# Reading a Charged Helical Surface: A Nanobody Against a RinA-Family Activator

The target is a phage transcriptional activator of the RinA family, from *Clostridium*; the sequence shown may be a single domain of it. The binder is a nanobody of 114 residues, a single antibody domain that makes contact mainly through three loops, CDR1, CDR2 and CDR3.

The site poses a familiar chemical problem. It is built mostly from helices, and its surface mixes acidic and basic side chains with small patches of hydrocarbon. A binder must pair its charges with the right partners, keep like charges apart, and still find enough nonpolar surface to pack against. Both the structures and the binding outcomes described here were computed from modelled interfaces; none was measured in the laboratory.

Target sequence: MNRYTQEQQIAEWLREYNSYKAGIENLTETLNDLSEEGLGINYDKDPSGPTNKFNSRVENVVIKIDKLNIKHRIKIMTNIVNSVDRALASLTDIQRKIIISRCIEGKYYYQFCYQLCISERTARRIKKEALHQMSIVIFGKE

Starting nanobody sequence: DVQLQESGGGLVQAGGSLRLSCAASGSISRLFIMGWWRQAPGKEREFVARISGTGITELADSVKGRFTISIDSAENTLALQMNRLKPEDTAVYYCFASTSSDYWGQGTQVTVSS

Co-folded model of the target and the binder:
Amino acid sequence: MNRYTQEQQIAEWLREYNSYKAGIENLTETLNDLSEEGLGINYDKDPSGPTNKFNSRVENVVIKIDKLNIKHRIKIMTNIVNSVDRALASLTDIQRKIIISRCIEGKYYYQFCYQLCISERTARRIKKEALHQMSIVIFGKE
Amino acid sequence: DVQLQESGGGLVQAGGSLRLSCAASGSISRLFIMGWWRQAPGKEREFVARISGTGITELADSVKGRFTISIDSAENTLALQMNRLKPEDTAVYYCFASTSSDYWGQGTQVTVSS
């Protein structure tokens, strides 16, 4: 993946940063709920024959597949959040404020450039430099 | 918005220790960098220490090896452990938090007597 594509991927992760964090919380709660339900399954309560045992085994397999899917999604989203956090920590204060304001909070340049005492043109240049630095941290140097 | 309140300042003998605390009200996230700055009489405010939401710390050269910065996530507080204090550490210490905006506490006085 080239440097331009890497910076585009980072911009997408920044736009969804808060959504990834909320999703990790939601999926963790779902995983815990599935673990509690799995603990309560009792195959012997319905002793009507092999068909009931087969249906209970199918339900247990479905629960295990759902848990694996959820764990995988949590891992992917967590890796993204942690990678973004490490890349943000590598930025200068001005770079970080611009990335958070523009890319995570979705503010327009006029809403924050005044506070930073810079022009929109300068802010766009610094944003590009910041995304480049973040790409090095996340994907490595070319 | 975040409001910051410092505590733990006071008078201490040279060579002694103090622990400063900063209580943060409002929502704190992994995006915040928190830290401490200080201002001695007649001088400009200077950087002391900071910690990122991921736990990465940075200290000013003048305090390395003597000061430790940490976050107590259970109490939502920032701490600065100050050991082997010197008279030149005498200052008002300000709690600081930064994300897209900067937030400052009111300051707490630390006085180190010889």

Residues are numbered sequentially along each chain, not by an antibody scheme. In the starting model, binder R30 in CDR1 paired with target N82 and D85, binder R50 in CDR2 formed a salt bridge with target D93, and binder D102 in CDR3 formed one with target K97. Binder I33 lay against target R96, and binder S100 hydrogen-bonded to target E105.

## S29→A and R30→K

Both mutations fell in CDR1. S29 had only a marginal contact with target K21, while R30 hydrogen-bonded to N82 and formed a salt bridge with D85. Following S29→A and R30→K, the binder was predicted to bind the target much less tightly, so the starting design was kept. Neither new residue could be placed reliably in the model. Lysine keeps arginine's positive charge but has a smaller polar head group, which may have served N82 and D85 less well. That is an inference, and the pair does not show which mutation did the harm.

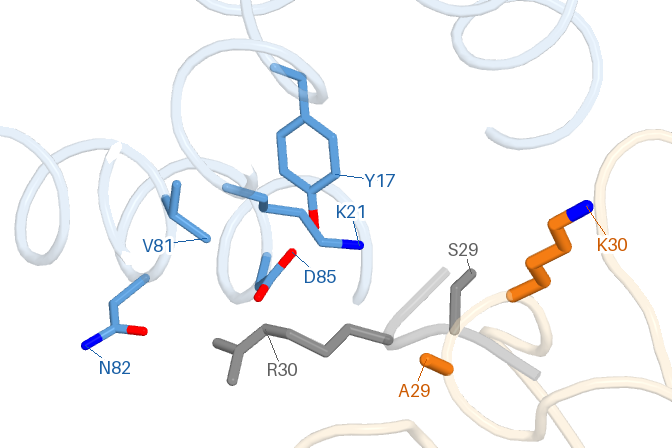
S29→A and R30→K, with the old side chains in gray, the new ones in orange and target residues Y17, K21, V81, N82 and D85 in blue. The close-ups each come from a single predicted structure, whose polar contacts are dashed; the text follows the consensus of the predictions, so the two can differ.

## S52→T and T54→S

These two CDR2 mutations exchanged serine and threonine. S52 made no lasting contact with the target; T54 packed against D85. For S52→T with T54→S, the predicted change in binding was an increase, and the variant became the best design so far. T52 now made a light contact with A89, and S54 still packed against D85. The shifts in contact were small, and they do not say which mutation mattered. A slight gain in nonpolar contact at A89 is one possible contribution.

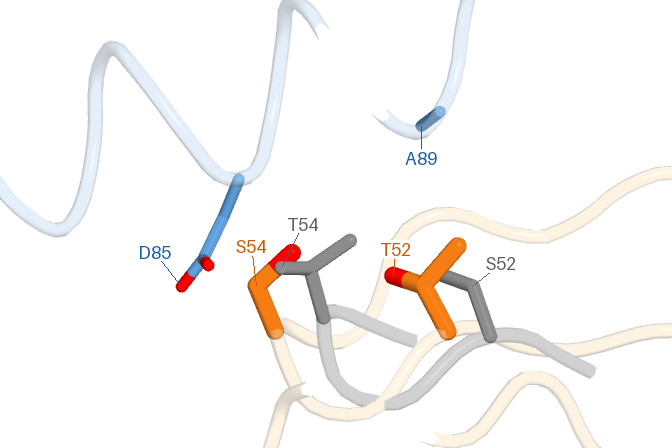
S52→T and T54→S, shown with target residues D85 and A89.

## I33→Y

I33, in CDR1, packed against target R96. Tyrosine replaces its branched aliphatic side chain with a larger aromatic one carrying a hydroxyl. With I33→Y present, the binder's hold on the target was predicted to tighten, and this variant became the best design so far. Y33 still packed against R96, but the whole binder settled into a somewhat different pose. F32 now packed against D85 and L88, and the backbone of S29 hydrogen-bonded to K21. In exchange, R30 lost its contacts with N82 and D85, and L31 left Y17. An aromatic ring can pair favorably with a cationic side chain such as R96, which probably helped, though the shift in pose means the gain cannot be assigned to that contact alone.

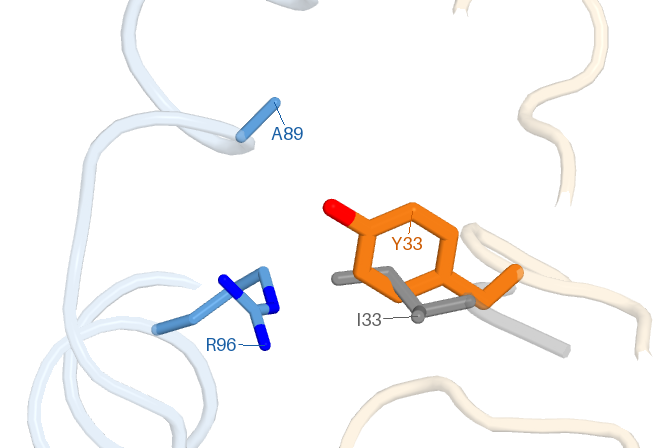
I33→Y, shown with target residues A89 and R96.

## T52→F and I56→Y

Both mutations placed an aromatic ring in CDR2. T52 made a slight contact with D85, and I56 packed against D85 and R86. Once T52→F and I56→Y were introduced, the modelled interaction between binder and target weakened greatly, and the previous best design stayed in place. Neither ring had a dependable position in the model. The likely difficulty was size, with two bulky groups entering a closely fitted part of the interface, but the variant does not separate their effects.

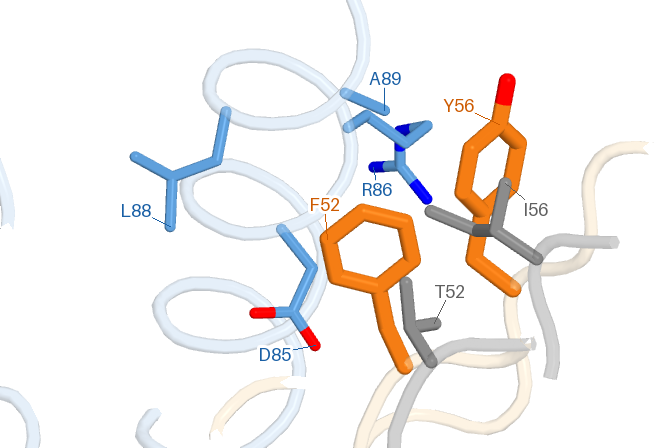
T52→F and I56→Y, shown with target residues D85, R86, L88 and A89.

## S101→L

S101, in CDR3, made a slight contact with target Q115. Leucine is larger and entirely nonpolar. Following S101→L, the binder was predicted to bind the target much less tightly, and the best design so far was unchanged. L101 found no stable partner on the target, and the pose moved. A plausible reading is that the bulkier side chain did not fit where serine had, and brought no compensating contact.

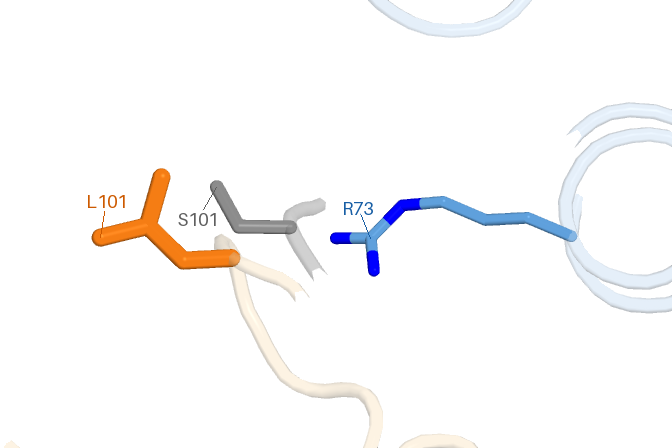
S101→L, with the old binder laid onto the new pose, shown with target residue R73.

## R50→N

R50, in CDR2, formed a salt bridge with target D93 while also sitting near R96, which carries the same charge. Asparagine is shorter and neutral, so it removes both the attraction and the repulsion. For R50→N, the predicted change in binding was a large decrease, and the mutation was not carried forward. N50 made no lasting contact with the target, and binder D102 now lay close to D93, placing two negative charges near each other. Loss of the positive charge beside D93 is the probable cause.

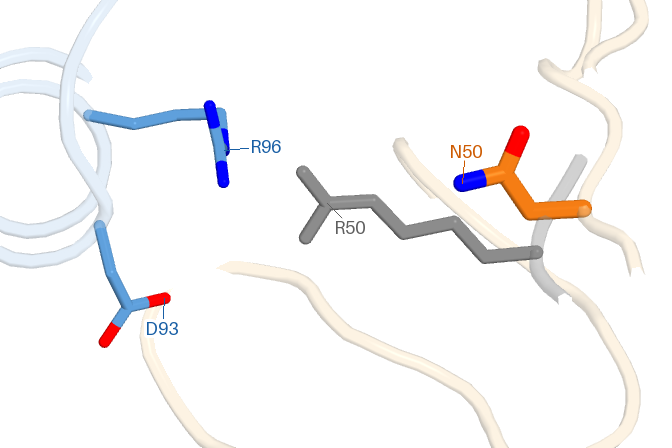
R50→N, shown with target residues D93 and R96.

## R50→Y

The same arginine, with the same salt bridge to D93 and the same proximity to R96, was next replaced by tyrosine. This side chain is large and aromatic but uncharged. With R50→Y present, the binder's hold on the target was predicted to loosen severely, and the best design so far remained as it was. Y50 could not be placed with any certainty. Like asparagine, tyrosine cannot form a salt bridge with D93, so the loss of charge again offers a reasonable explanation.

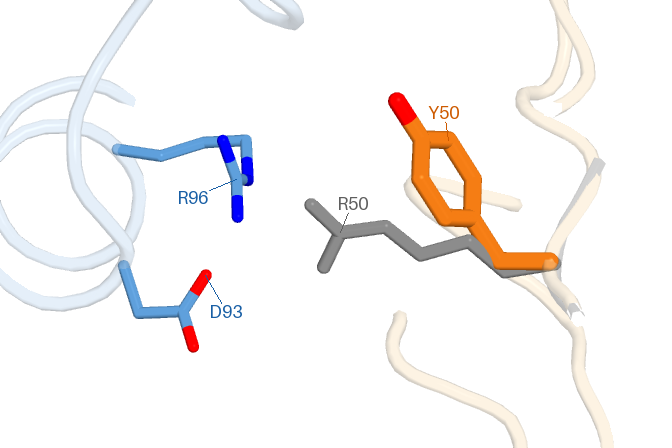
R50→Y, with the variant laid onto the earlier design's pose, shown with target residues D93 and R96.

## T52→R

T52 still made its slight contact with D85. Arginine at this position puts a long, positively charged side chain near that acidic residue, but also into the neighborhood of R96. Once T52→R was introduced, the modelled interaction weakened greatly, and T52 was retained. The model gave no reliable position for R52. Opposite charge to D85 was evidently not enough in the prediction; as with phenylalanine in the earlier double variant, the size of the new side chain may have been the obstacle.

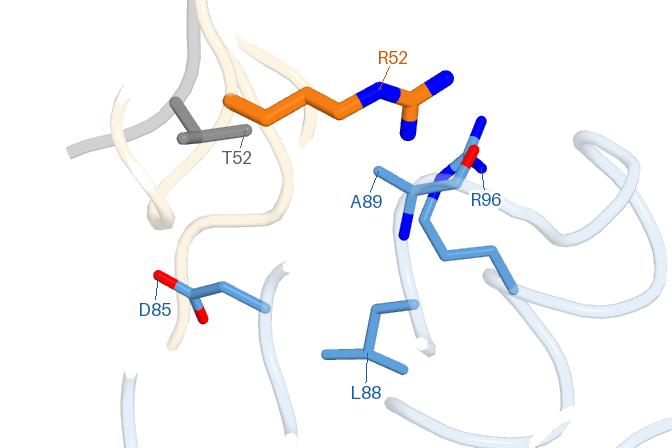
T52→R, with the variant laid onto the earlier design's pose, shown with target residues D85, L88, A89 and R96.

## S98→D

S98, in CDR3, made a slight contact with target K97 and lay near R96. Aspartate would bring a negative charge toward two basic residues. Following S98→D, the binder was predicted to bind the target much less tightly, and S98 was kept. D98 had no trustworthy placement. Simple charge matching would have favored this mutation, and the contacts do not explain why it failed in the model.

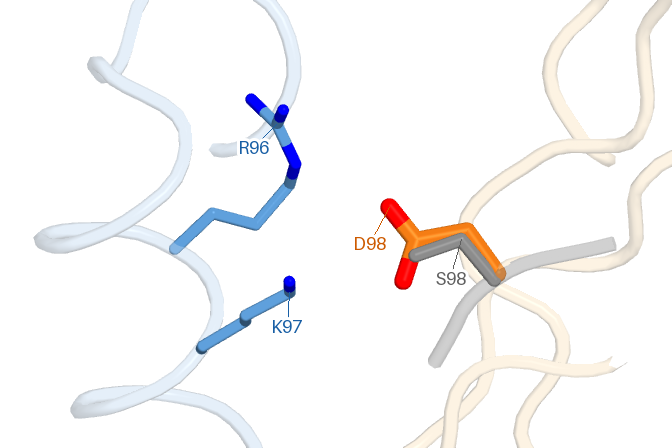
S98→D, with the variant laid onto the earlier design's pose, shown with target residues R96 and K97.

## F32→Y

F32, in CDR1, packed against D85, L88, A89 and R96. Tyrosine keeps the aromatic ring and adds one hydroxyl group. For F32→Y, the predicted change in binding was a large decrease, and F32 stayed. Y32 could not be positioned reliably. The added polar group may have been poorly suited to a contact that includes the nonpolar side chains of L88 and A89, though this is only an inference.

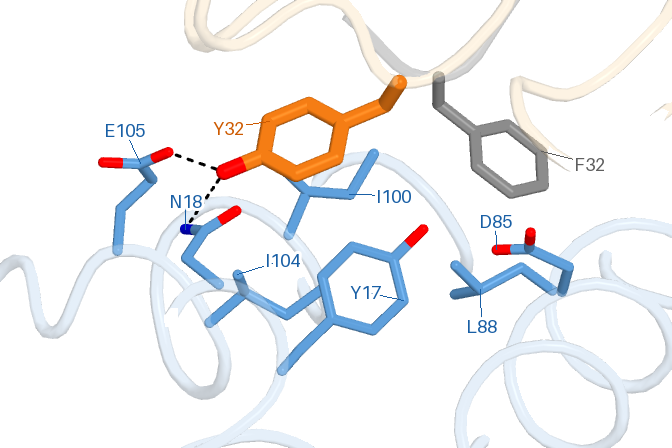
F32→Y, shown with target residues Y17, N18, D85, L88, I100, I104 and E105.

## R30→N and S54→K

R30, in CDR1, now made only a light contact with target N18. S54, in CDR2, both hydrogen-bonded to D85 and packed against it. The two mutations removed a positive charge at one position and added one at the other. With R30→N and S54→K present, the binder's hold on the target was predicted to loosen severely, and neither was carried forward. Both new residues lacked a dependable placement. Lysine might have been expected to attract D85, so charge alone does not account for the result. It may have cost the compact contact that S54 made, but the two effects cannot be separated.

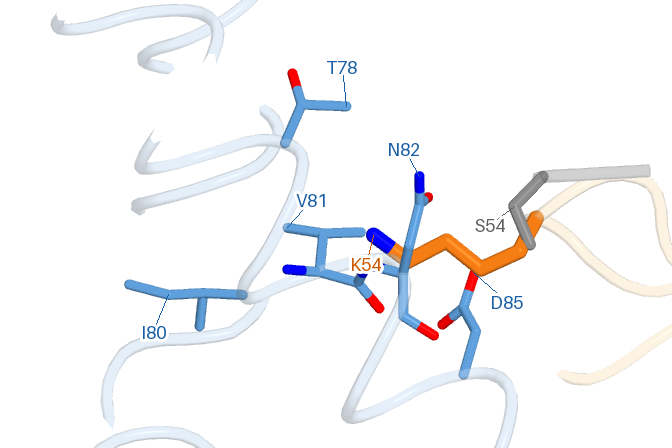
The S54→K part of the R30→N and S54→K variant, laid onto the earlier design's pose, shown with target residues T78, I80, V81, N82 and D85.

## M34→V

M34 lies in CDR1 beside the contact residue Y33, but it had no lasting contact of its own with the target. Valine is shorter and branched. Once M34→V was introduced, the modelled interaction between binder and target strengthened, and this variant became the best design so far. V34 did not touch the target either, and the salt bridge between R50 and D93 was no longer present. The contacts therefore do not explain the gain; an indirect effect within the binder is possible but not shown.

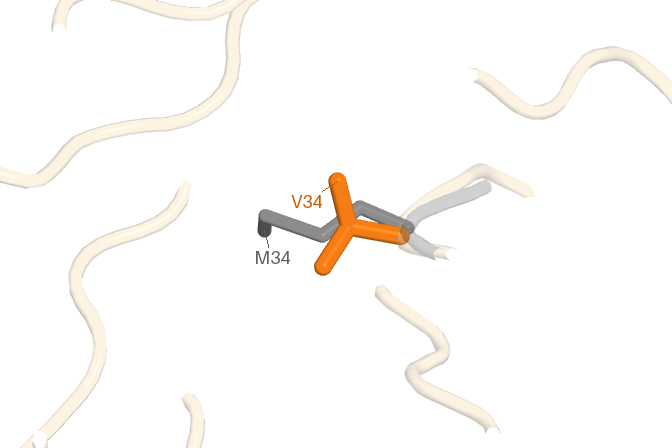
M34→V, with no target residue close enough to be drawn.

## R50→N, with V34 in place

The asparagine mutation was now repeated in the new background, where R50 had no salt bridge and its one noted relation was an unfavorable closeness to R96. Following R50→N, the binder was again predicted to bind the target much less tightly, and R50 was kept. N50 made no stable contact, D102 again came close to D93, and the packing of R30 on N18 and S54 on D85 disappeared. Relief from the repulsion at R96 did not help. Arginine's positive charge may still have balanced the acidic surroundings, but its listed contacts alone do not explain so large a loss.

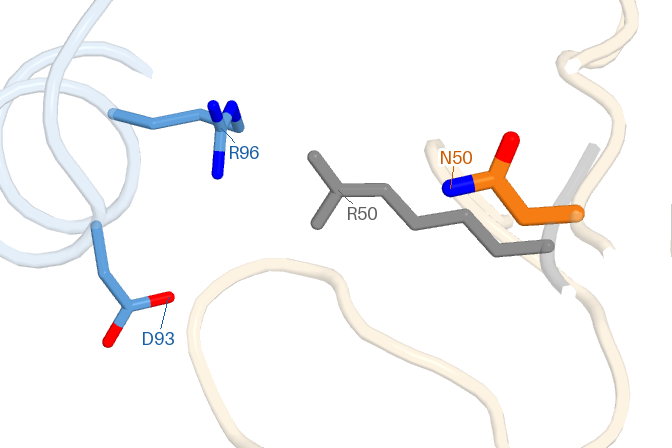
R50→N in the V34 background, shown with target residues D93 and R96.

## S29→T

S29 hydrogen-bonded to target K21 through its backbone. Threonine retains the hydroxyl and adds a methyl group. For S29→T, the predicted change in binding was essentially none, and the best design so far was left as it stood. T29 kept the same backbone hydrogen bond, which is consistent with a contact that does not depend directly on the side chain.

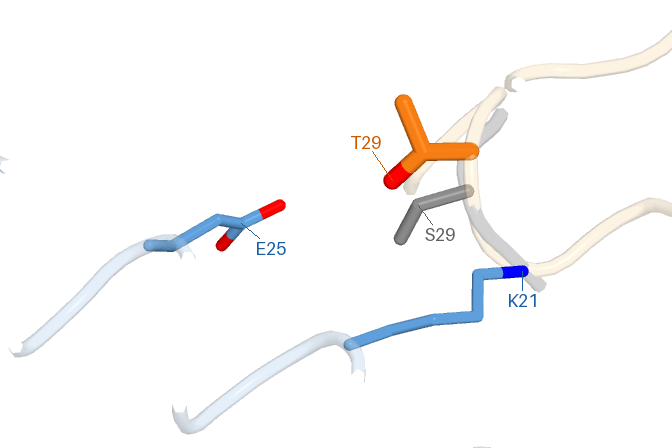
S29→T, shown with target residues K21 and E25.

## Y33→T

Y33 packed against target R96. Threonine is much smaller and has no aromatic ring. With Y33→T present, the binder's hold on the target was predicted to loosen severely, and Y33 was retained. T33 made only a faint contact with R96, while R30 lost its packing on N18 and F32 lost its packing on D85 and A89. Loss of the broad aromatic surface is the likely reason, in keeping with the gain predicted when tyrosine replaced isoleucine.

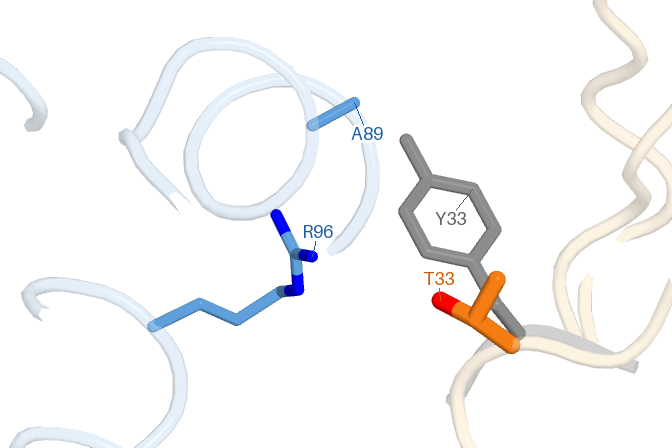
Y33→T, shown with target residues A89 and R96.

## The best design overall

The best design overall was the one that carried S52→T, T54→S, I33→Y and M34→V. It was predicted to bind far better than the starting nanobody.

Final nanobody sequence: DVQLQESGGGLVQAGGSLRLSCAASGSISRLFYVGWWRQAPGKEREFVARITGSGITELADSVKGRFTISIDSAENTLALQMNRLKPEDTAVYYCFASTSSDYWGQGTQVTVSS

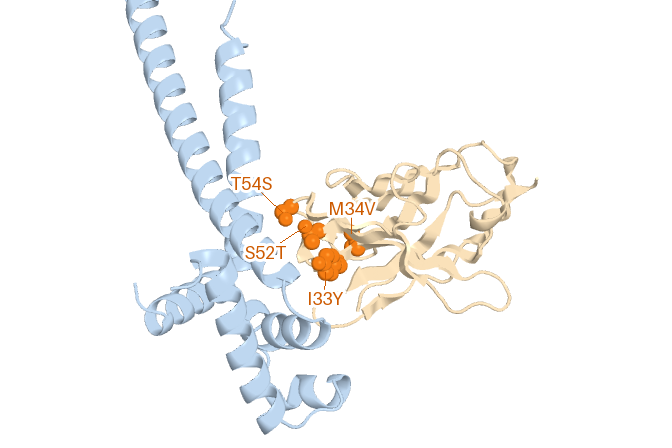
The whole final complex, with the target in pale blue, the binder in pale orange, and the side chains that differ from the start as orange spheres.

## What this target wants from a binder

The predictions favor an aromatic core in CDR1. Position 33 wants a tyrosine against target R96: isoleucine was predicted to be weaker, and threonine much weaker. Position 32 wants phenylalanine, which in the final model reached D85, L88, A89, R96 and I100; even one added hydroxyl was predicted to be costly. Position 29 tolerates serine or threonine, since its backbone makes the contact with K21. Alanine there remains unresolved, because it was tried only together with R30→K.

In CDR2, the predictions favor arginine at position 50, near D93 and R96. Neutral replacements were predicted to be much worse, even when no salt bridge was modelled. Position 52 is best kept small, with threonine preferred over arginine; phenylalanine also fared badly, but alongside I56→Y. Serine at position 54 suits D85, although its advantage over threonine was never isolated, and neither was the harm from lysine. I56 packs against D85 and R86 and is a reasonable residue to keep.

In CDR3, small serines at positions 98 and 101 were favored over aspartate and leucine, respectively. S100, which hydrogen-bonds to E105, and D102, which pairs with K97, were never varied; their modelled contacts argue for keeping them. Valine at position 34 shows that a residue can matter in the prediction without touching the target.

The broad caution is against adding bulk or charge simply because a complementary residue lies nearby. On this surface, the predictions favor compact side chains around a few well-placed aromatic and charged ones.